A tyrosine sits in a loop at the edge of a largely hydrophobic, helical surface on NsrR, a nitrite-sensitive transcriptional repressor from Paracoccaceae. That surface was the site for a series of variants of a 67-residue minibinder. All structures and effects on binding were computed, not measured.

Target sequence: MKLSHHSDYALRTMIQLATSGDELVSIRHIAQTYGISHNHLMKIVQGLGRAGFIETVRGRHGGLRLARPASEISLGALVRHTEGENGLVDCTGCLIAPACGLPSVLAEAMQAFLAVLDGYRLSDVASRSHMLRALFDIPTSAAPSQHALDPAQCHTN

Starting binder: DHLDSKKEAKEKLDKLYALFDYLLKIRDRVDKDPKVSKKMKKEAKKLFKIMMRIFMLLIFGVKMNVQ

Structure prediction before any mutation:
């Protein structure tokens, strides 16, 4: 069963940027790679930008890149941010309170998980290895066909 | 040095596997708890899948960094 879209797509976006070096990556490319709504990805990108994880470069040849080196981006901070946007972690009282129905043992598991993540950086999970990308369902760079490249430069959308 | 890198990777992997075992135990407790609603058990399974996916990324990242 597929899981939360916000945190999963945000992490995939960050890993792709970390493995792309200093190159700008277009939002369109990321959306096509993961088969997700452009509007949903824009919301994720806006949140990541506000939190200082990425820079957006506007314009025709714009795109995304990390705002800081991957070695300086706390994985725990990133996941805490994306879980806050997702809403599951937003309600601190709801995570523990019976009114939300979430068991306290699940809150313990989440806290233990986040505490371990605080010891890691984005660089620890981002590599150029295609095996790591395949495990997370991040496709390796497949060269687009020339047919898709040349007409897609075009003016109608 | 290869030896120092292997020791550091082993320590990280031991921590990650300990976390993995703990998370599996919590998942099983939630799944078996009659006080937890069927809907909440479904949501908890989704959350554990995300955590396990991130966890596998950490394991492979640590292993690949010693190459």
């Amino acid at each position: 069963m597929k899981l939360s879209h916000h945190s999963d797509y945000a992490l995939r976006t960050m890993i792709q940027l970390a493995t792309s070096g200093d190159e700008l990556v277009s939002i369109r490319h990321i959306a096509q790679t993961y088969g997700i709504s452009h509007n949903h990805l824009m919301k994720i990108v806006q949140g990541l930008g506000r939190a200082g994880f990425i820079e957006t470069v506007r314009g025709r040849h714009g795109g995304l890149r990390l705002a800081r080196p991957a070695s300086e981006i706390s994985l725990g901070a990133l996941v805490r941010h994306t879980e806050g946007e997702n809403g599951l972690v937003d309600c601190t009282g709801c995570l523990i309170a019976p009114a939300c129905g979430l068991p306290s043992v699940l809150a313990e598991a989440m806290q233990a998980f986040l505490a371990v993540l605080d010891g890691y950086r984005l660089s620890d999970v981002a590599s150029r290895s295609h095996m790591l990308r395949a495990l997370f369902d991040i496709p390796t760079s497949a060269a687009p066909s020339q047919h898709a490249l040349d007409p897609a430069q075009c003016h109608t959308n | 040095d290869h030896l120092d890198s292997k020791k550091e990777a082993k320590e990280k992997l031991d921590k990650l596997y300990a976390l993995f075992d703990y998370l599996l135990k919590i998942r099983d407790r939630v799944d078996k708890d009659p006080k937890v609603s069927k809907k909440m058990k479904k949501e908890a399974k989704k959350l554990f899948k995300i955590m396990m996916r991130i966890f596998m990324l950490l394991i492979f990242g640590v292993k690949m960094n010693v190459q």

The binder began with two helices against the target. On helix 1, Leu16 met target Tyr120, while on helix 2, Met51 and Ile54 lay against target Phe113. Each step made substitutions in the parent, meaning the best binder design so far.

## Step 1: positions 12 and 18

The mutant with lysine 12 to methionine and alanine 18 to proline looked like a setback in the prediction. On helix 1, Lys12 had grazed target Tyr120, and Ala18 had no stable contact. The variant could not be placed reliably, perhaps because proline disrupts helices, though neither substitution was tested alone.

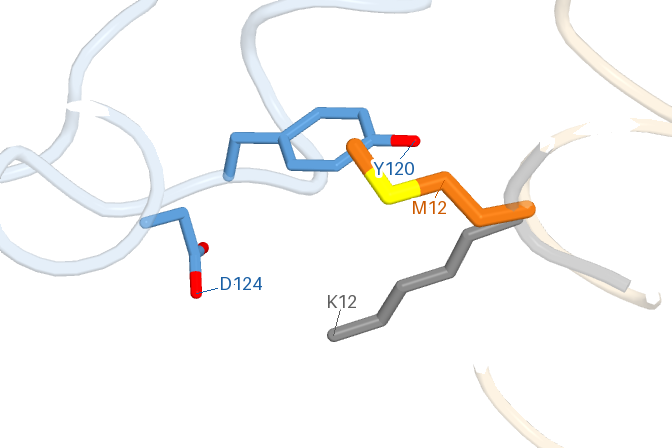
Lysine 12 (gray) to methionine (orange), overlaid on the parent's pose, with target Tyr120 and Asp124 in blue. Dashes in these pictures mark polar contacts in a single prediction; the text goes by what most predictions agree on, which may be fewer bonds.

## Step 2: positions 49 and 62

Lysine 49 to tryptophan with valine 62 to arginine was predicted to leave the binder holding the target much less tightly. On helix 2, Lys49 had brushed target Met1, and Val62 target Tyr120 and Asp124. No dependable arrangement emerged, and such faint contacts did not explain so large a drop.

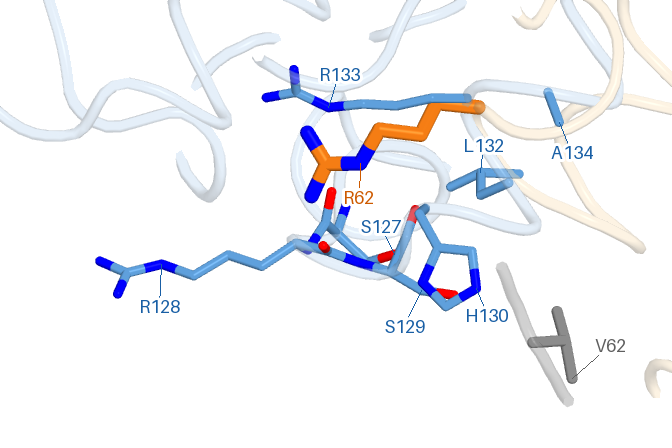
Valine 62 to arginine, overlaid on the parent's pose, near target Ser127 through Ala134.

## Step 3: positions 12 and 23

With lysine 12 to tryptophan and leucine 23 to tyrosine, the variant was a far worse predicted binder than the parent. Lys12 had skimmed target Tyr120, and Leu23 had rested on target Ala109. Bulky rings may have crowded helix 1 off the surface, but the variant's placement was uncertain.

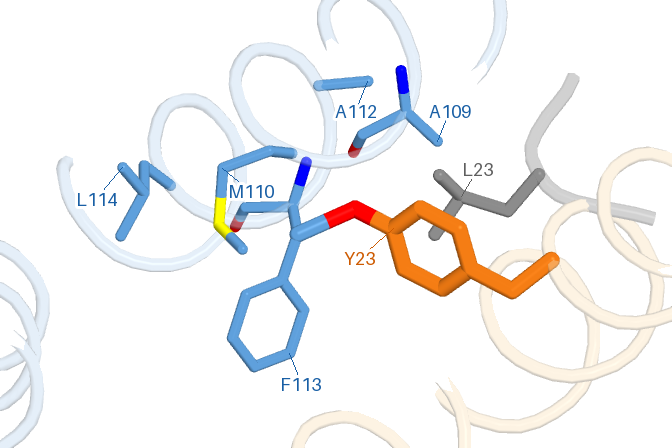
Leucine 23 to tyrosine, near target Ala109, Met110 and Phe113.

## Step 4: position 47

The leucine 47 to phenylalanine mutant looked like a wash in the model. This helix 2 position kept target Met110 and traded target Leu106 for Leu88, while binder Ile50 lost target Leu3. One hydrophobic fit apparently served as well as another, and the parent stayed.

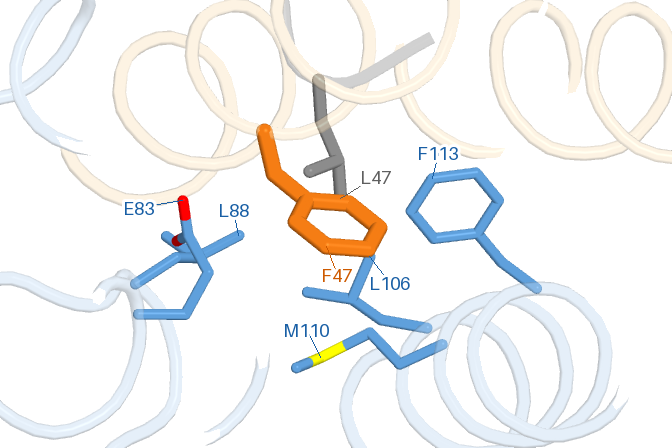
Leucine 47 to phenylalanine, with target Leu88, Leu106 and Met110.

## Step 5: position 51

Methionine 51 to leucine was expected to loosen binding. Met51 had nestled against target Met110 and Phe113, and the variant had no reliable placement. Since both side chains are hydrophobic, the site may have needed methionine's flexible, unbranched shape.

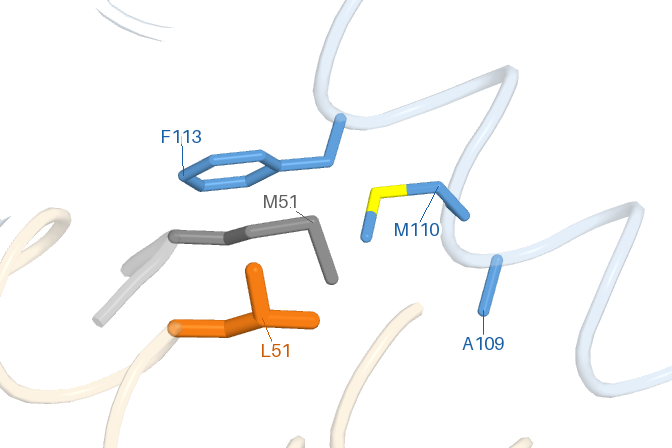
Methionine 51 to leucine, with target Ala109, Met110 and Phe113.

## Step 6: position 56

The methionine 56 to arginine variant was a better predicted binder and became the parent. On helix 2, Met56 had only grazed target Leu135, whereas arginine hydrogen-bonded to the backbone of target Gln146 and lay against Leu149. Its reach and polar tip plausibly helped, although the binder also shifted, bringing its Val30 onto target Leu102 and giving up contacts elsewhere.

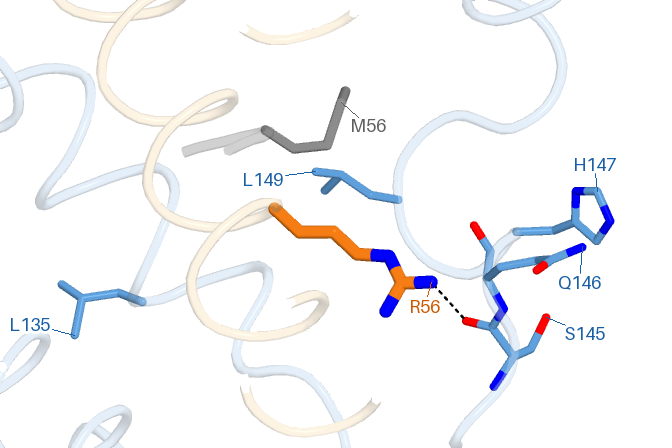
Methionine 56 to arginine, with target Leu135, Gln146 and Leu149.

## Step 7: positions 36 and 60

Valine 36 to methionine with phenylalanine 60 to tyrosine looked like a draw in the prediction and was not kept. Despite a shift in pose, loop residue 36 still met target Leu102, and the ring at 60 still met target His130 and Arg133. Similar chemistry against the same partners may explain the tie.

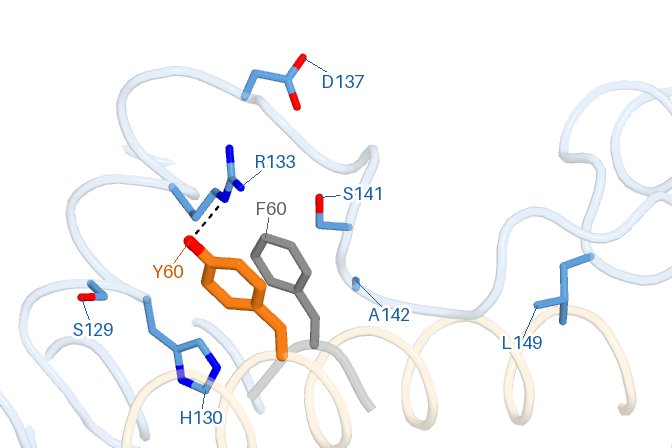
Phenylalanine 60 to tyrosine, with target His130 and Arg133.

## Step 8: positions 4 and 36

Aspartate 4 to leucine with valine 36 to methionine was predicted to tighten binding greatly, and both were carried forward. Asp4 had no stable partner, and Leu4 just reached target Asp124. As the pose shifted, binder residues 36 and 40 moved from target Leu102 to Pro103, and binder Lys12 settled against target Asp124. Met36 had brought no gain in step 7's pairing, so the benefit may have depended on Leu4 or on the combination.

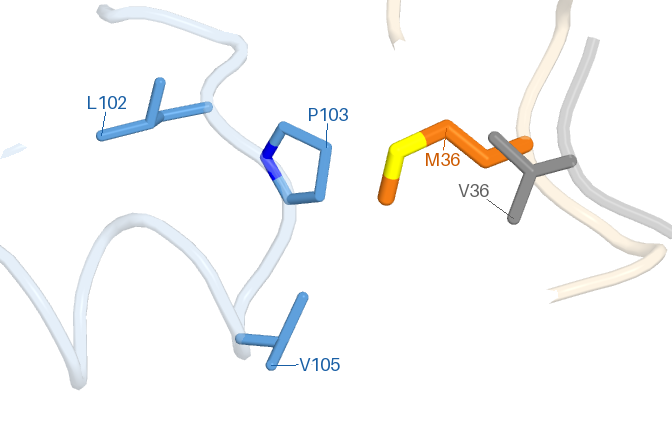
Valine 36 to methionine, with target Leu102, Pro103 and Val105.

## Step 9: positions 47 and 55

The variant with leucine 47 to serine and phenylalanine 55 to threonine was a better modelled binder than the parent and replaced it. Ser47 kept target Leu106 but lost target Leu3, and Thr55 only brushed target Phe113, where the ring had packed. Smaller side chains may have let the helices resettle: binder Arg53 gained a hydrogen bond to target His5, and binder Ile54 reached target Ser7, although helix 1 lost some packing.

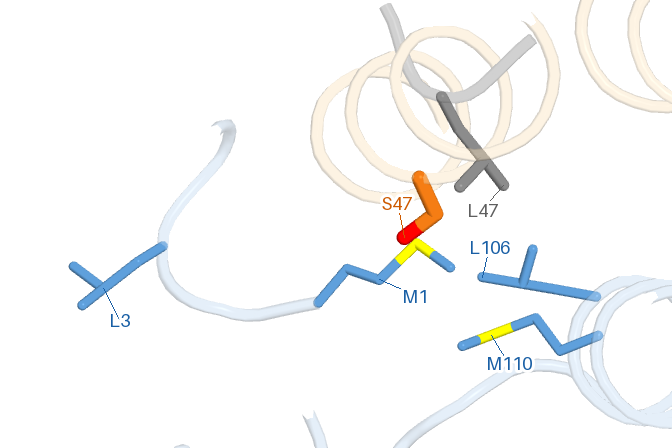
Leucine 47 to serine, with target Leu3, Leu106 and Met110.

## Step 10: position 60

The phenylalanine 60 to valine mutant looked no different in predicted binding and was set aside. Phe60 by now had no lasting contact, while valine met target Ile138 and Leu149. Hydrophobic packing out there seemed to add little.

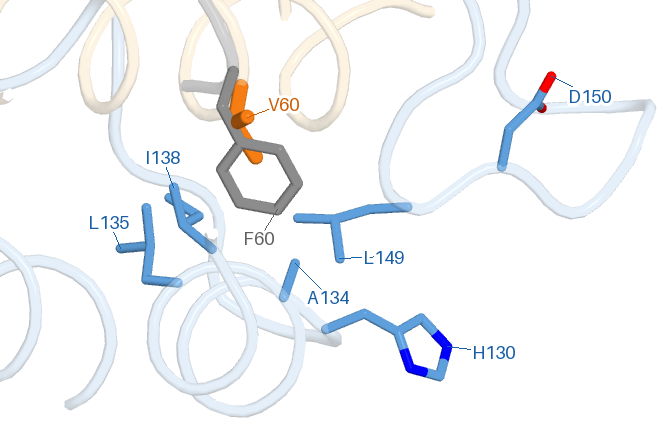
Phenylalanine 60 to valine, with target Ile138 and Leu149.

## Step 11: positions 22 and 36

Tyrosine 22 to valine with methionine 36 to leucine left computed binding about as tight, so the parent stood. Val22 lost the ring's contacts with target Ala109 and Ala112, Leu36 scarcely reached target Pro103, and binder Arg53 lost its bond to target His5. New packing by binder Ile26 and a salt bridge from binder Arg29 to target Glu108 may have compensated.

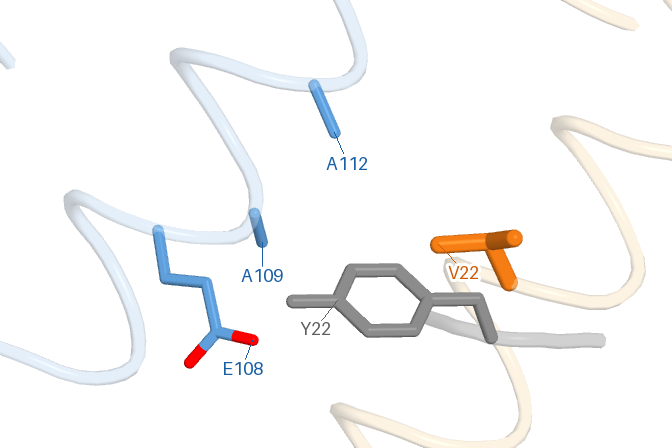
Tyrosine 22 to valine, with target Glu108, Ala109 and Ala112.

## Step 12: positions 54 and 56

With isoleucine 54 to tyrosine and arginine 56 to methionine, the variant was a worse predicted binder than the parent. Residue 54 kept target Ser7 and Phe113, left Asp8, and reached Leu11, Val79 and Leu117. Arg56 had no steady partner in this parent, while Met56 met target Pro144. Tyrosine's bulk and hydroxyl may have suited the oily pocket poorly, but the substitutions' effects could not be separated.

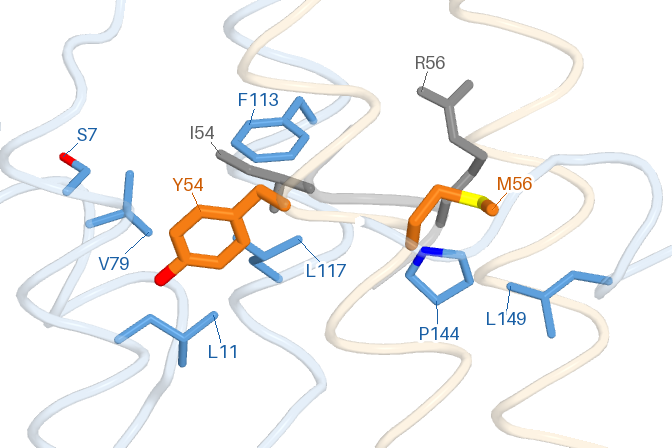
Isoleucine 54 to tyrosine and arginine 56 to methionine, with target Leu11, Val79, Phe113 and Pro144.

## Step 13: position 58

The leucine 58 to glutamate mutant looked like a step backward in the model. Leu58 had sat among target Leu11, Leu75, Leu117 and Val125. Glutamate lost Leu11 and put a charge among the remaining hydrophobic side chains, probably shedding water without finding a polar partner.

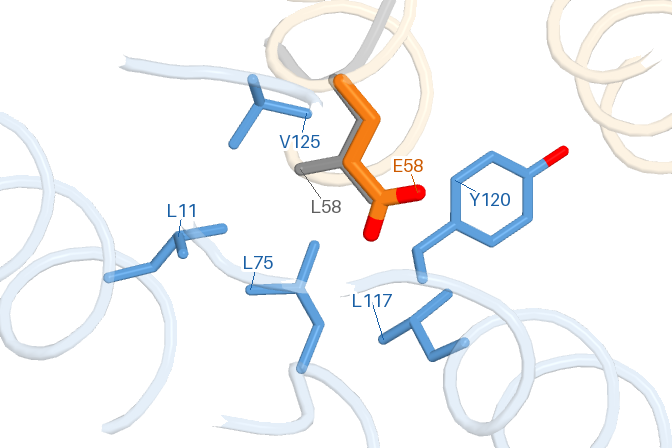
Leucine 58 to glutamate, with target Leu11, Leu75, Leu117 and Val125.

## Step 14: position 66

Valine 66 to alanine was expected to leave binding about as tight and was not adopted. Near the binder's C terminus, it removed only a glancing, apparently dispensable contact with target Arg133.

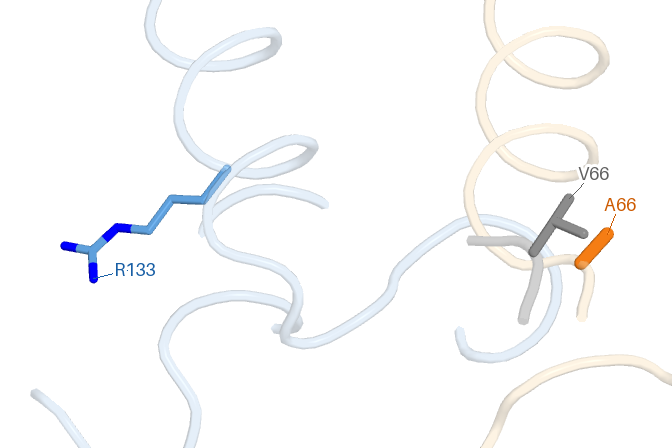
Valine 66 to alanine, with target Arg133.

## Step 15: positions 12 and 55

The variant with lysine 12 to valine and threonine 55 to serine was a poorer predicted binder than the parent. Val12 still touched target Tyr120 but lacked the backbone hydrogen bond to it and the salt bridge to target Asp124, and binder Leu16 lost Tyr120 altogether. Ser55 grazed target Phe113 as threonine had. Losing lysine seemed the likelier cause, though it was never replaced alone.

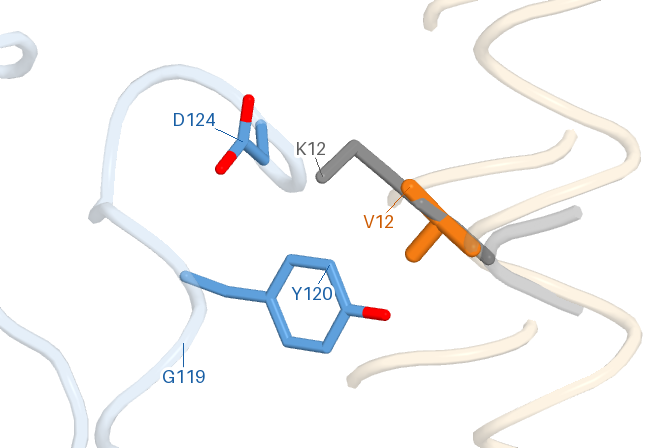
Lysine 12 to valine, with target Gly119, Tyr120 and Asp124.

## Step 16: positions 48 and 66

Phenylalanine 48 to isoleucine with valine 66 to threonine looked like a wash in the prediction and was dropped. Phe48 had covered target Leu106 and Ala109, whereas isoleucine only skimmed Leu106, and Thr66 lost a light touch on target Arg133. New polar contacts from binder Tyr22 and Arg29 to target Glu108 may have offset the loss.

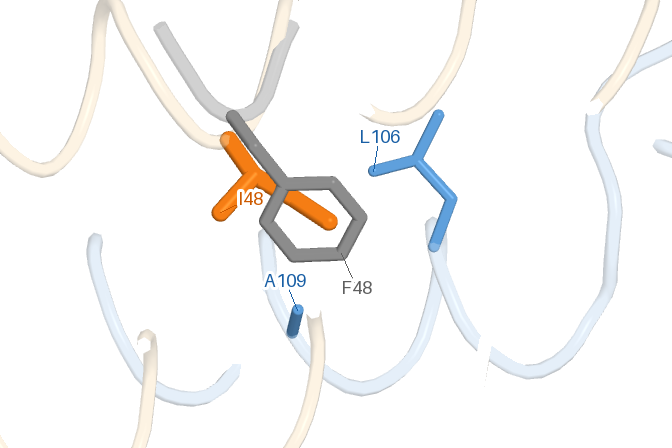
Phenylalanine 48 to isoleucine, with target Leu106 and Ala109.

## The resulting design

The best design came from step 9 and ranked far above the start, with a confidently predicted interface. It carried aspartate 4 to leucine, valine 36 to methionine, leucine 47 to serine, phenylalanine 55 to threonine and methionine 56 to arginine.

Final binder: DHLLSKKEAKEKLDKLYALFDYLLKIRDRVDKDPKMSKKMKKEAKKSFKIMMRITRLLIFGVKMNVQ

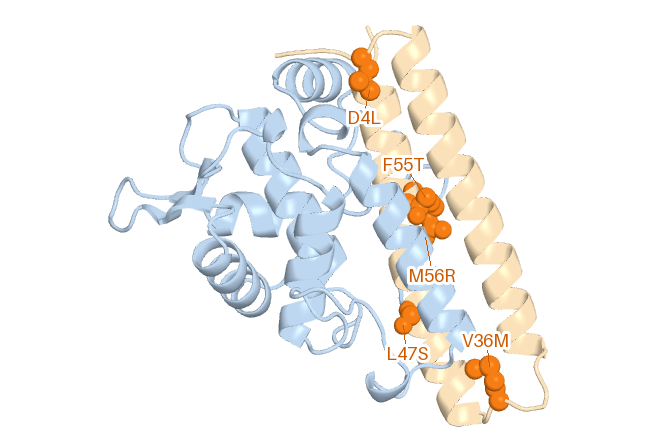
The final complex, with the target pale blue, the binder pale orange and side chains that differ from the start as orange spheres.

The predictions favored a hydrophobic face on binder helix 2: flexible methionine at 51 against target Met110 and Phe113, isoleucine at 54, and leucine at 58 against target Leu75, Leu117 and Val125. Polar contacts bordered this core, with binder Lys12 bridging to target Asp124 beside Tyr120, and binder Arg53 engaging target His5 and Asp8. Leu4 with Met36 was favored as a pair, as were small polar residues at 47 and 55, while positions 60 and 66 tolerated change.

The predictions argued against negative charge at 58 and leucine at 51. Less certainly, because the evidence came from paired substitutions, they also disfavored replacing Lys12, proline within helix 1, tyrosine at 23 or 54, and Trp49 together with Arg62.